Target, a C-GCAxxG-C-C family (seleno)protein from an unclassified Butyrivibrio: MKRESDGIYMNEMEKIARENHHNGNNCSVSLAMAFAEKLGVTHEEAKKIVPAPRSIDGKCGGYLSVVAMLEKLGIDKAGEYERMFLEKNGSLYCKELIASRAGTGRTCNDIVGEAAAMFDELIRNS

Starting nanobody (VHH): DVQLQASGGGSVQAGGSLRLSCVASQNINSFISMGWYRQVPGSQRERVALIMKRLILYAGSVEGRFTISRDNAKNSIYLQMNNLKPEDSAVYYCRAFNTDIYWGQGTQVTVSS

Numbering runs sequentially along each chain, not by an antibody scheme. The site is largely helical, with a nonpolar patch (target I49, P51, I56, V67, A68) bordered by charged K48, E71 and K72. The nanobody's CDR1 covers much of the patch, CDR2 runs from K48 to K72, and CDR3 meets Y63, V67 and E71. All structures and binding outcomes here are computed predictions, with no measurements behind them. Each mutant carries swaps in the nanobody and is compared with the template, the best design up to that point.

## Mutant 1

L57→E with T99→S appears beneficial to predicted binding. In CDR2, L57 only rests against target K72, whereas glutamate keeps that contact and adds a salt bridge, a plausible source of the gain. In CDR3, T99 hydrogen-bonds to target K59 and leans on Y63; serine instead hydrogen-bonds to Y63. Both swaps enter the template.

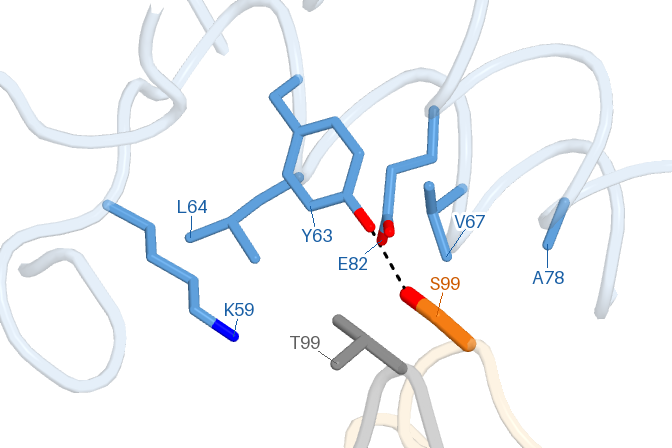
T99→S near target K59, Y63 and E82, with the old side chain gray, the new one orange and target residues blue. Dashes in these pictures mark polar contacts in a single prediction; the text goes by what most predictions agree on, which may be fewer bonds.

## Mutant 2

Under S30→I, I32→L and F97→A, modelled binding is better. In CDR1, I32 touches target V67 and A68, while leucine also reaches P51 and I56, suggesting a closer fit to the nonpolar patch. In CDR3, alanine gives up the phenyl ring's contacts with target V67 and A78 but still meets E71. Position 30 stays peripheral. All three are kept, with their individual contributions unresolved.

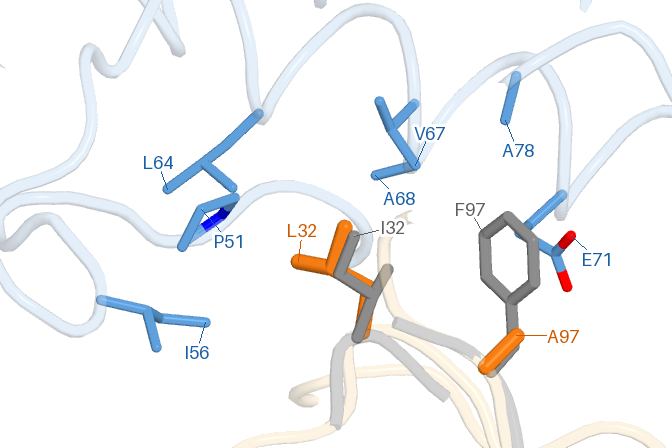
I32→L and F97→A among target P51, I56, V67, A68, E71 and A78.

## Mutant 3

I30→S with S33→T, applied to this template, yields a binder predicted to be tighter. Position 30, restored to serine, still just grazes target I56. Threonine preserves the hydrogen bond and close contact that S33 makes with target E71. Its branched side chain may steady CDR1, but the contacts give no clear explanation. This mutant becomes the template.

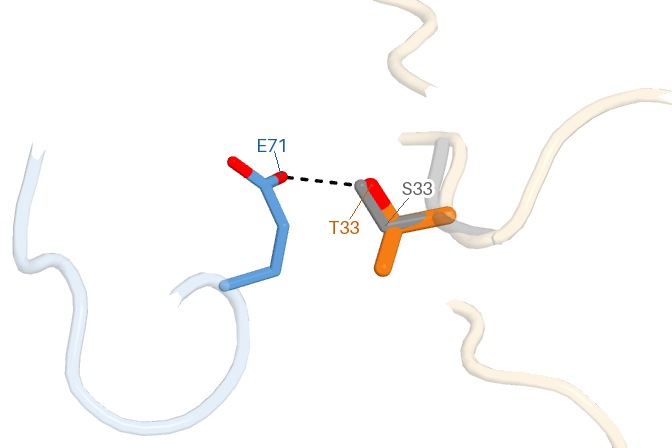
S33→T beside target E71.

## Mutant 4

With F31→K and R54→S, predicted affinity sinks far below the template's, and no reliable binding pose emerges. In the template, R54 of CDR2 lies against target K48 and hydrogen-bonds to the backbones of K47 and K48; serine has far less reach. F31 only brushes target I56 but might support CDR1. Neither swap is kept.

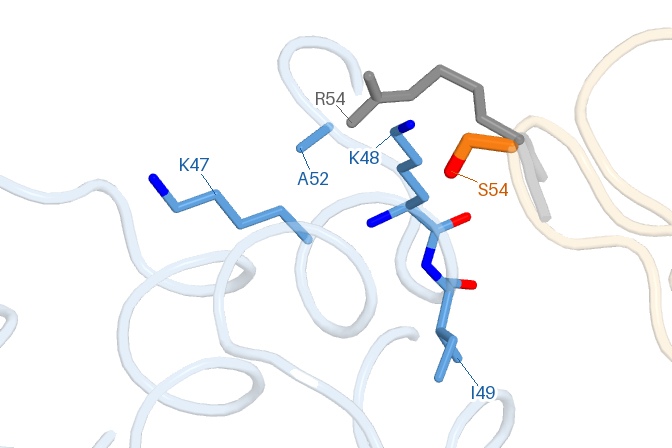
R54→S, overlaid on the template pose, near target K47, K48 and I49.

## Mutant 5

N29→V with N98→V is a large step backward in predicted binding. The asparagines skim target I56 and V67, respectively, and neither valine holds a lasting contact. CDR2 also loses its backbone hydrogen bond to target K48 and its contacts with V50 and E45, hinting at an indirect effect on loop placement. The template stands.

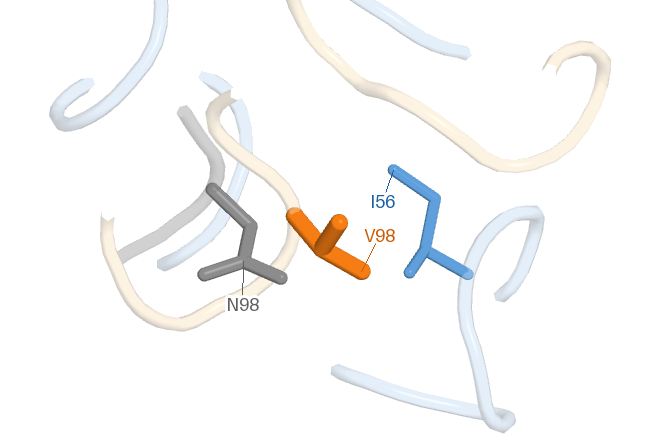
N98→V with target I56.

## Mutant 6

The combination of S30→R, L55→G and A97→M appears strongly detrimental to predicted binding. R30 gains a salt bridge to target D57, and M97 reaches V67 as well as E71. However, L55 of CDR2 covers target E45, K48 and I49, while glycine only grazes K48. That lost packing plausibly outweighs the additions, and the mutant is dropped.

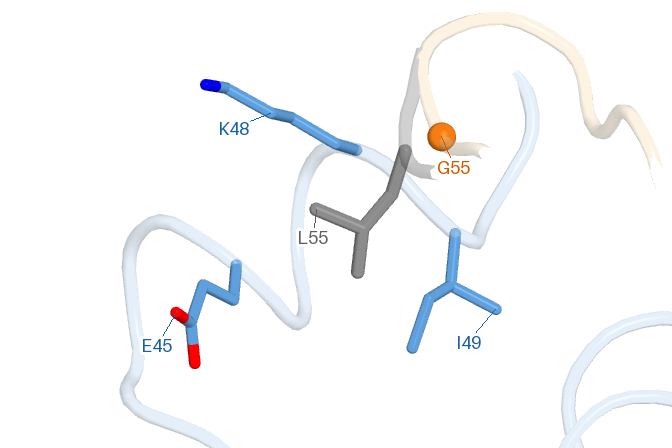
L55→G opposite target E45, K48 and I49.

## Mutant 7

Under N29→L, F31→M and S99→M, modelled binding is much worse, with no dependable pose. The template's S99 sits against target Y63 and hydrogen-bonds to E82, a bond methionine's side chain cannot donate. The CDR1 swaps replace residues that only skirt target I56, so their role is unclear. None is retained.

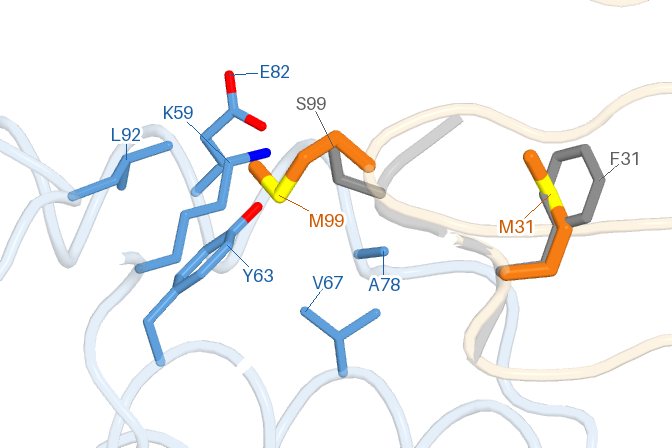
S99→M and F31→M, overlaid on the template pose, with target K59, Y63, V67 and E82.

## Mutant 8

L50→N with R95→Y yields a binder predicted to be far looser, and its placement is uncertain. R95 of CDR3 forms a salt bridge with target E71, which neutral tyrosine cannot replace. L50 of CDR2 lies at the fringe of target E71 and K72. The lost charge pair is a likely, though not isolated, cause. The template is unchanged.

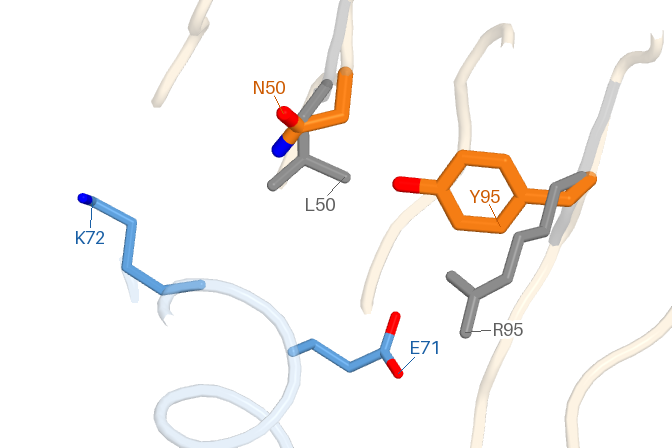
R95→Y and L50→N, overlaid on the template pose, beside target E71 and K72.

## Mutant 9

With R54→N, S99→R and I101→E, affinity is expected to fall far below the template's. The nanobody docks differently. N54 leaves target K47 and K48 for a backbone hydrogen bond to E71. R99 abandons target Y63 and E82, pairing with E45 and bonding to the G40 backbone, but sits near like-charged K72. Position 101 remains marginal, shifting from target D76 to K48. The swaps are discarded.

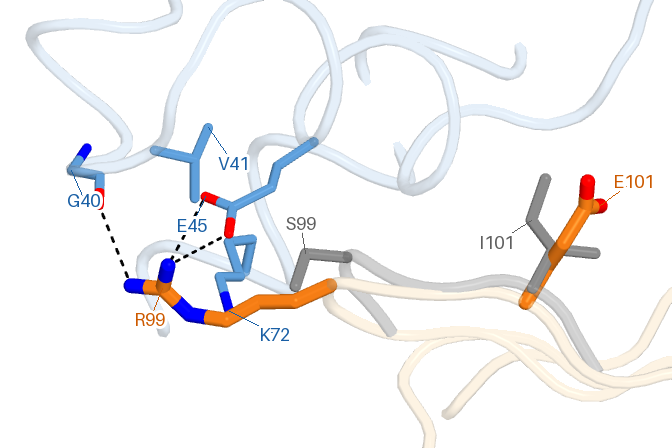
S99→R and I101→E, with the template overlaid on the new pose, near target G40, V41, E45 and K72.

## Mutant 10

In terms of predicted binding, L32→I with E57→I is a major setback. I32 keeps target L64, V67 and A68 but loses P51 and I56. I57 still touches target K72 without the salt bridge, and framework R47 now sits close to that same positive charge. Both poorer shape fit and lost charge pairing may contribute. Neither swap carries forward.

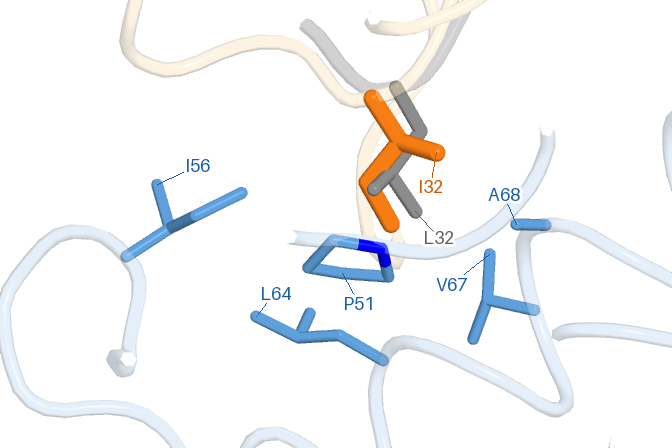
L32→I against target P51, I56, L64, V67 and A68.

## Mutant 11

F31→H, L32→V and T33→W together appear very damaging to computed binding, leaving no trustworthy pose. Valine is probably too short to span the patch that L32 covers. Tryptophan removes the hydroxyl facing target E71 and adds considerable bulk, while histidine makes peripheral position 31 more polar. The template remains.

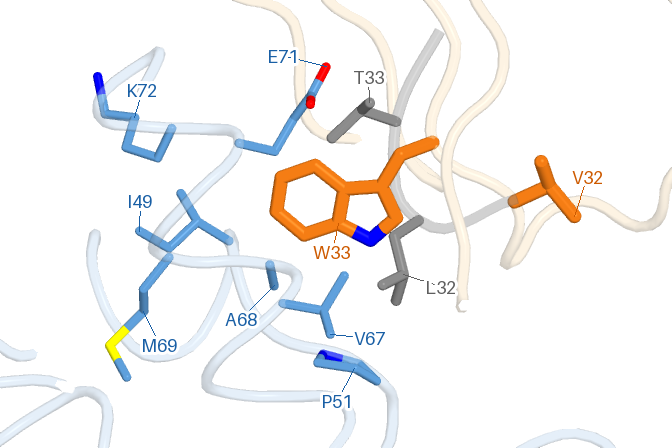
T33→W and L32→V near target I49, P51, V67, A68, E71 and K72.

## Mutant 12

Under N29→Y, L32→E and R54→P, predicted binding is far worse, and the complex cannot be modelled reliably. Glutamate would place a charge on the nonpolar patch. Proline lacks both arginine's side chain and a backbone NH, so it probably disrupts bonding to target K47 and K48. The effect of Y29 at the edge is unknown. All are rejected.

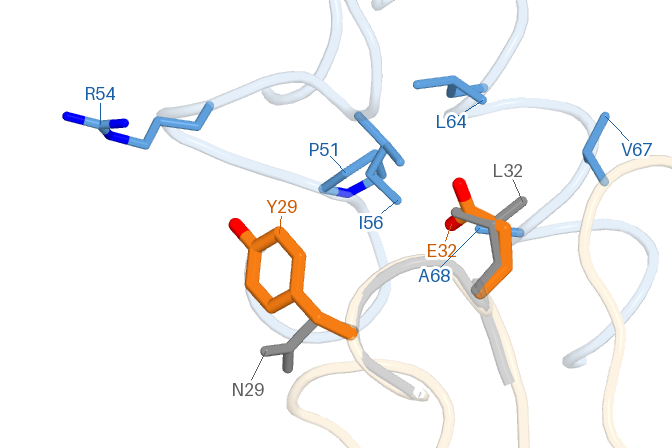
L32→E and N29→Y, overlaid on the template pose, near target P51, I56, L64, V67 and A68.

## Mutant 13

Applying S30→D, L32→F and S99→Y yields a much looser binder in the prediction, with no settled pose. Aromatic rings may crowd both the patch under L32 and the space S99 occupies by target Y63 and E82. D30 could also be repelled by nearby target D57. The template is retained.

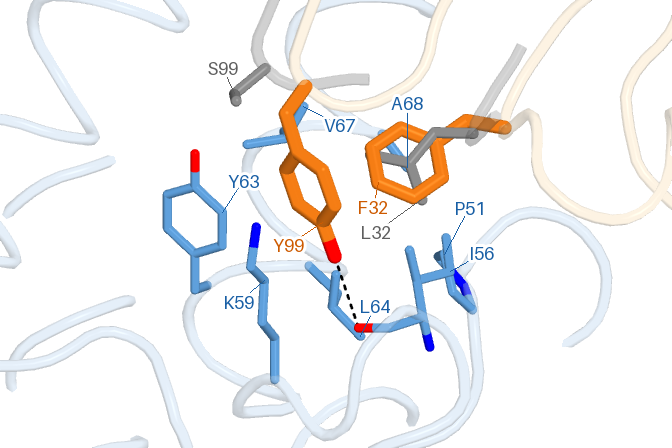
L32→F and S99→Y with target P51, I56, K59, Y63 and V67.

## Mutant 14

With L32→I and L50→H, computed affinity drops well below the template's. Isoleucine holds target V67 and A68 but loses P51, I56 and L64, and H50 lacks even leucine's slight contact with E71 and K72. As in mutant 10, branching near the backbone seems to limit reach at position 32. Both swaps are dropped.

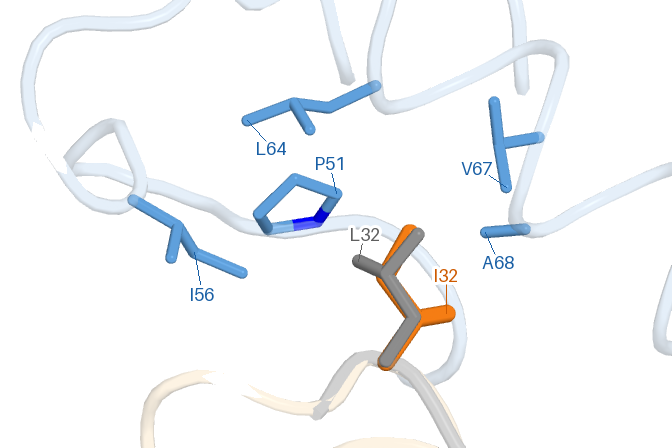
L32→I facing target P51, I56, L64, V67 and A68.

## Mutant 15

The combination of S30→M, L32→P and L50→D is a large predicted loss relative to the template, and no credible pose is found. Proline shortens the side chain covering the patch and may distort CDR1. Aspartate would bring negative charge near target E71, while M30 replaces a residue with little contact. None is adopted.

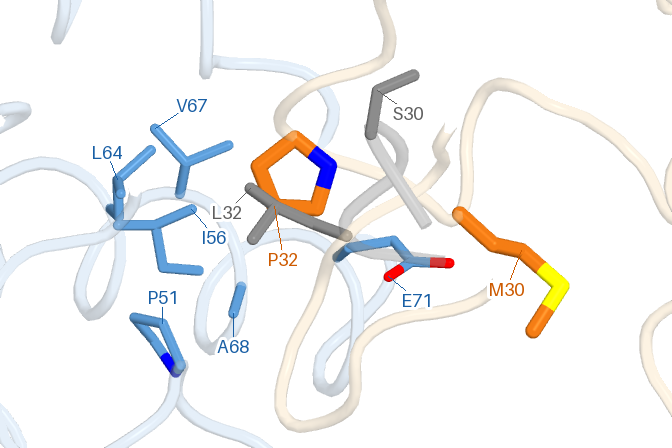
L32→P and S30→M with target P51, I56, V67, A68 and E71.

## Mutant 16

R54→N with S99→D appears highly unfavorable for modelled binding. N54 retains the packing and backbone pairing with target K48 but loses the hydrogen bond to K47. D99 gains a salt bridge to target K59 and a hydrogen bond to Y63, yet faces like-charged E82, with which serine bonded. Repulsion and the missing K47 bond may both matter. The template stays.

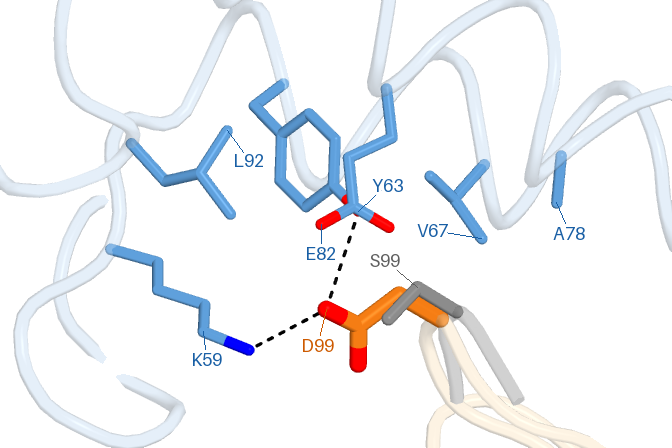
S99→D among target K59, Y63 and E82.

## Mutant 17

Under F31→Q, R54→H and S99→R, predicted binding is much poorer, and the pose is unresolved. Histidine may not reproduce arginine's hold on target K47 and K48. R99 might be expected to pair with target E82, but neither here nor in mutant 9 is that seen, perhaps because of its size. Q31 removes a peripheral aromatic ring. The mutant is set aside.

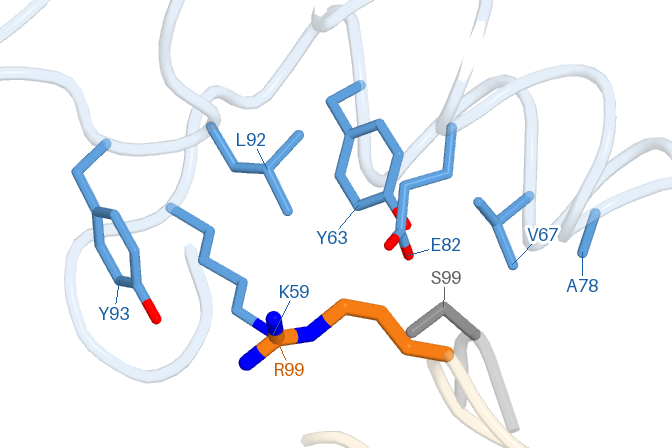
S99→R, overlaid on the template pose, near target K59, Y63 and E82.

## Mutant 18

S30→L, K53→I and E57→Q together yield a binder expected to be far looser. K53 of CDR2 stretches along target I49, V50 and P51, whereas the shorter isoleucine meets only P51. Q57 touches target K72 but cannot form the salt bridge. L30 merely grazes target I56 and D57, and L32 loses I56. These swaps are not kept.

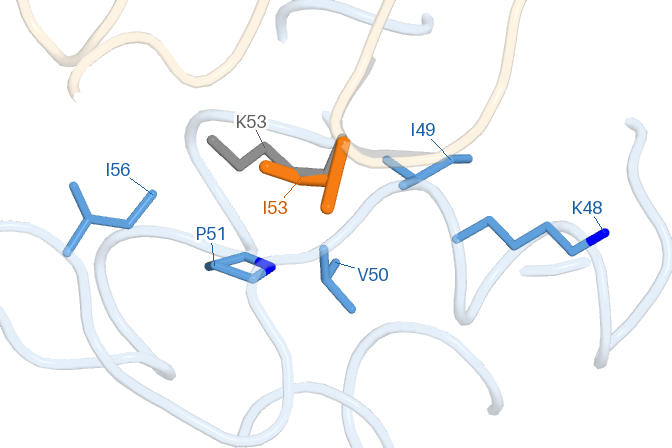
K53→I beside target I49, V50 and P51.

## The resulting design

The best design overall is mutant 3, which carries I32→L, S33→T, L57→E, F97→A and T99→S. It is predicted to bind far better than the starting nanobody, with a confidently modelled interface.

Final sequence: DVQLQASGGGSVQAGGSLRLSCVASQNINSFLTMGWYRQVPGSQRERVALIMKRLIEYAGSVEGRFTISRDNAKNSIYLQMNNLKPEDSAVYYCRAANSDIYWGQGTQVTVSS

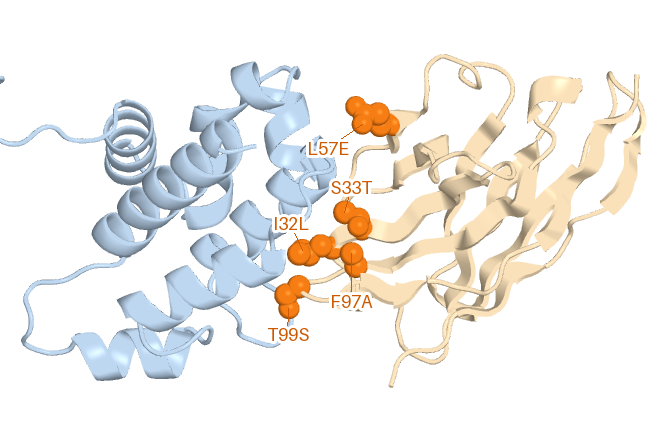
The final complex, with the target pale blue, the nanobody pale orange and side chains that differ from the start as orange spheres.

## What the target wants

Every mutant combines swaps, so preferences at single positions are inferences. The predictions favor leucine at nanobody position 32, spanning target P51, I56, L64, V67 and A68. Around target E71 they favor a hydroxyl at position 33, a positive charge at 95 and a small residue at 97. Target K72 suits a negative charge at 57, while framework R47 bonds to the backbone of E71 and K72.

Along target K47 to P51, the predictions favor the long side chains of nanobody M52, K53, R54 and L55. Position 99 does best with a small, neutral hydroxyl residue beside target Y63 and E82.

They disfavor other shapes or a charge at 32, bulk or charge at 99, shorter residues at 53 to 55, and loss of either salt bridge. Nanobody N29, F31, L50 and N98 hardly contact the target, yet every mutant altering them fares much worse, so they should not be assumed free to vary.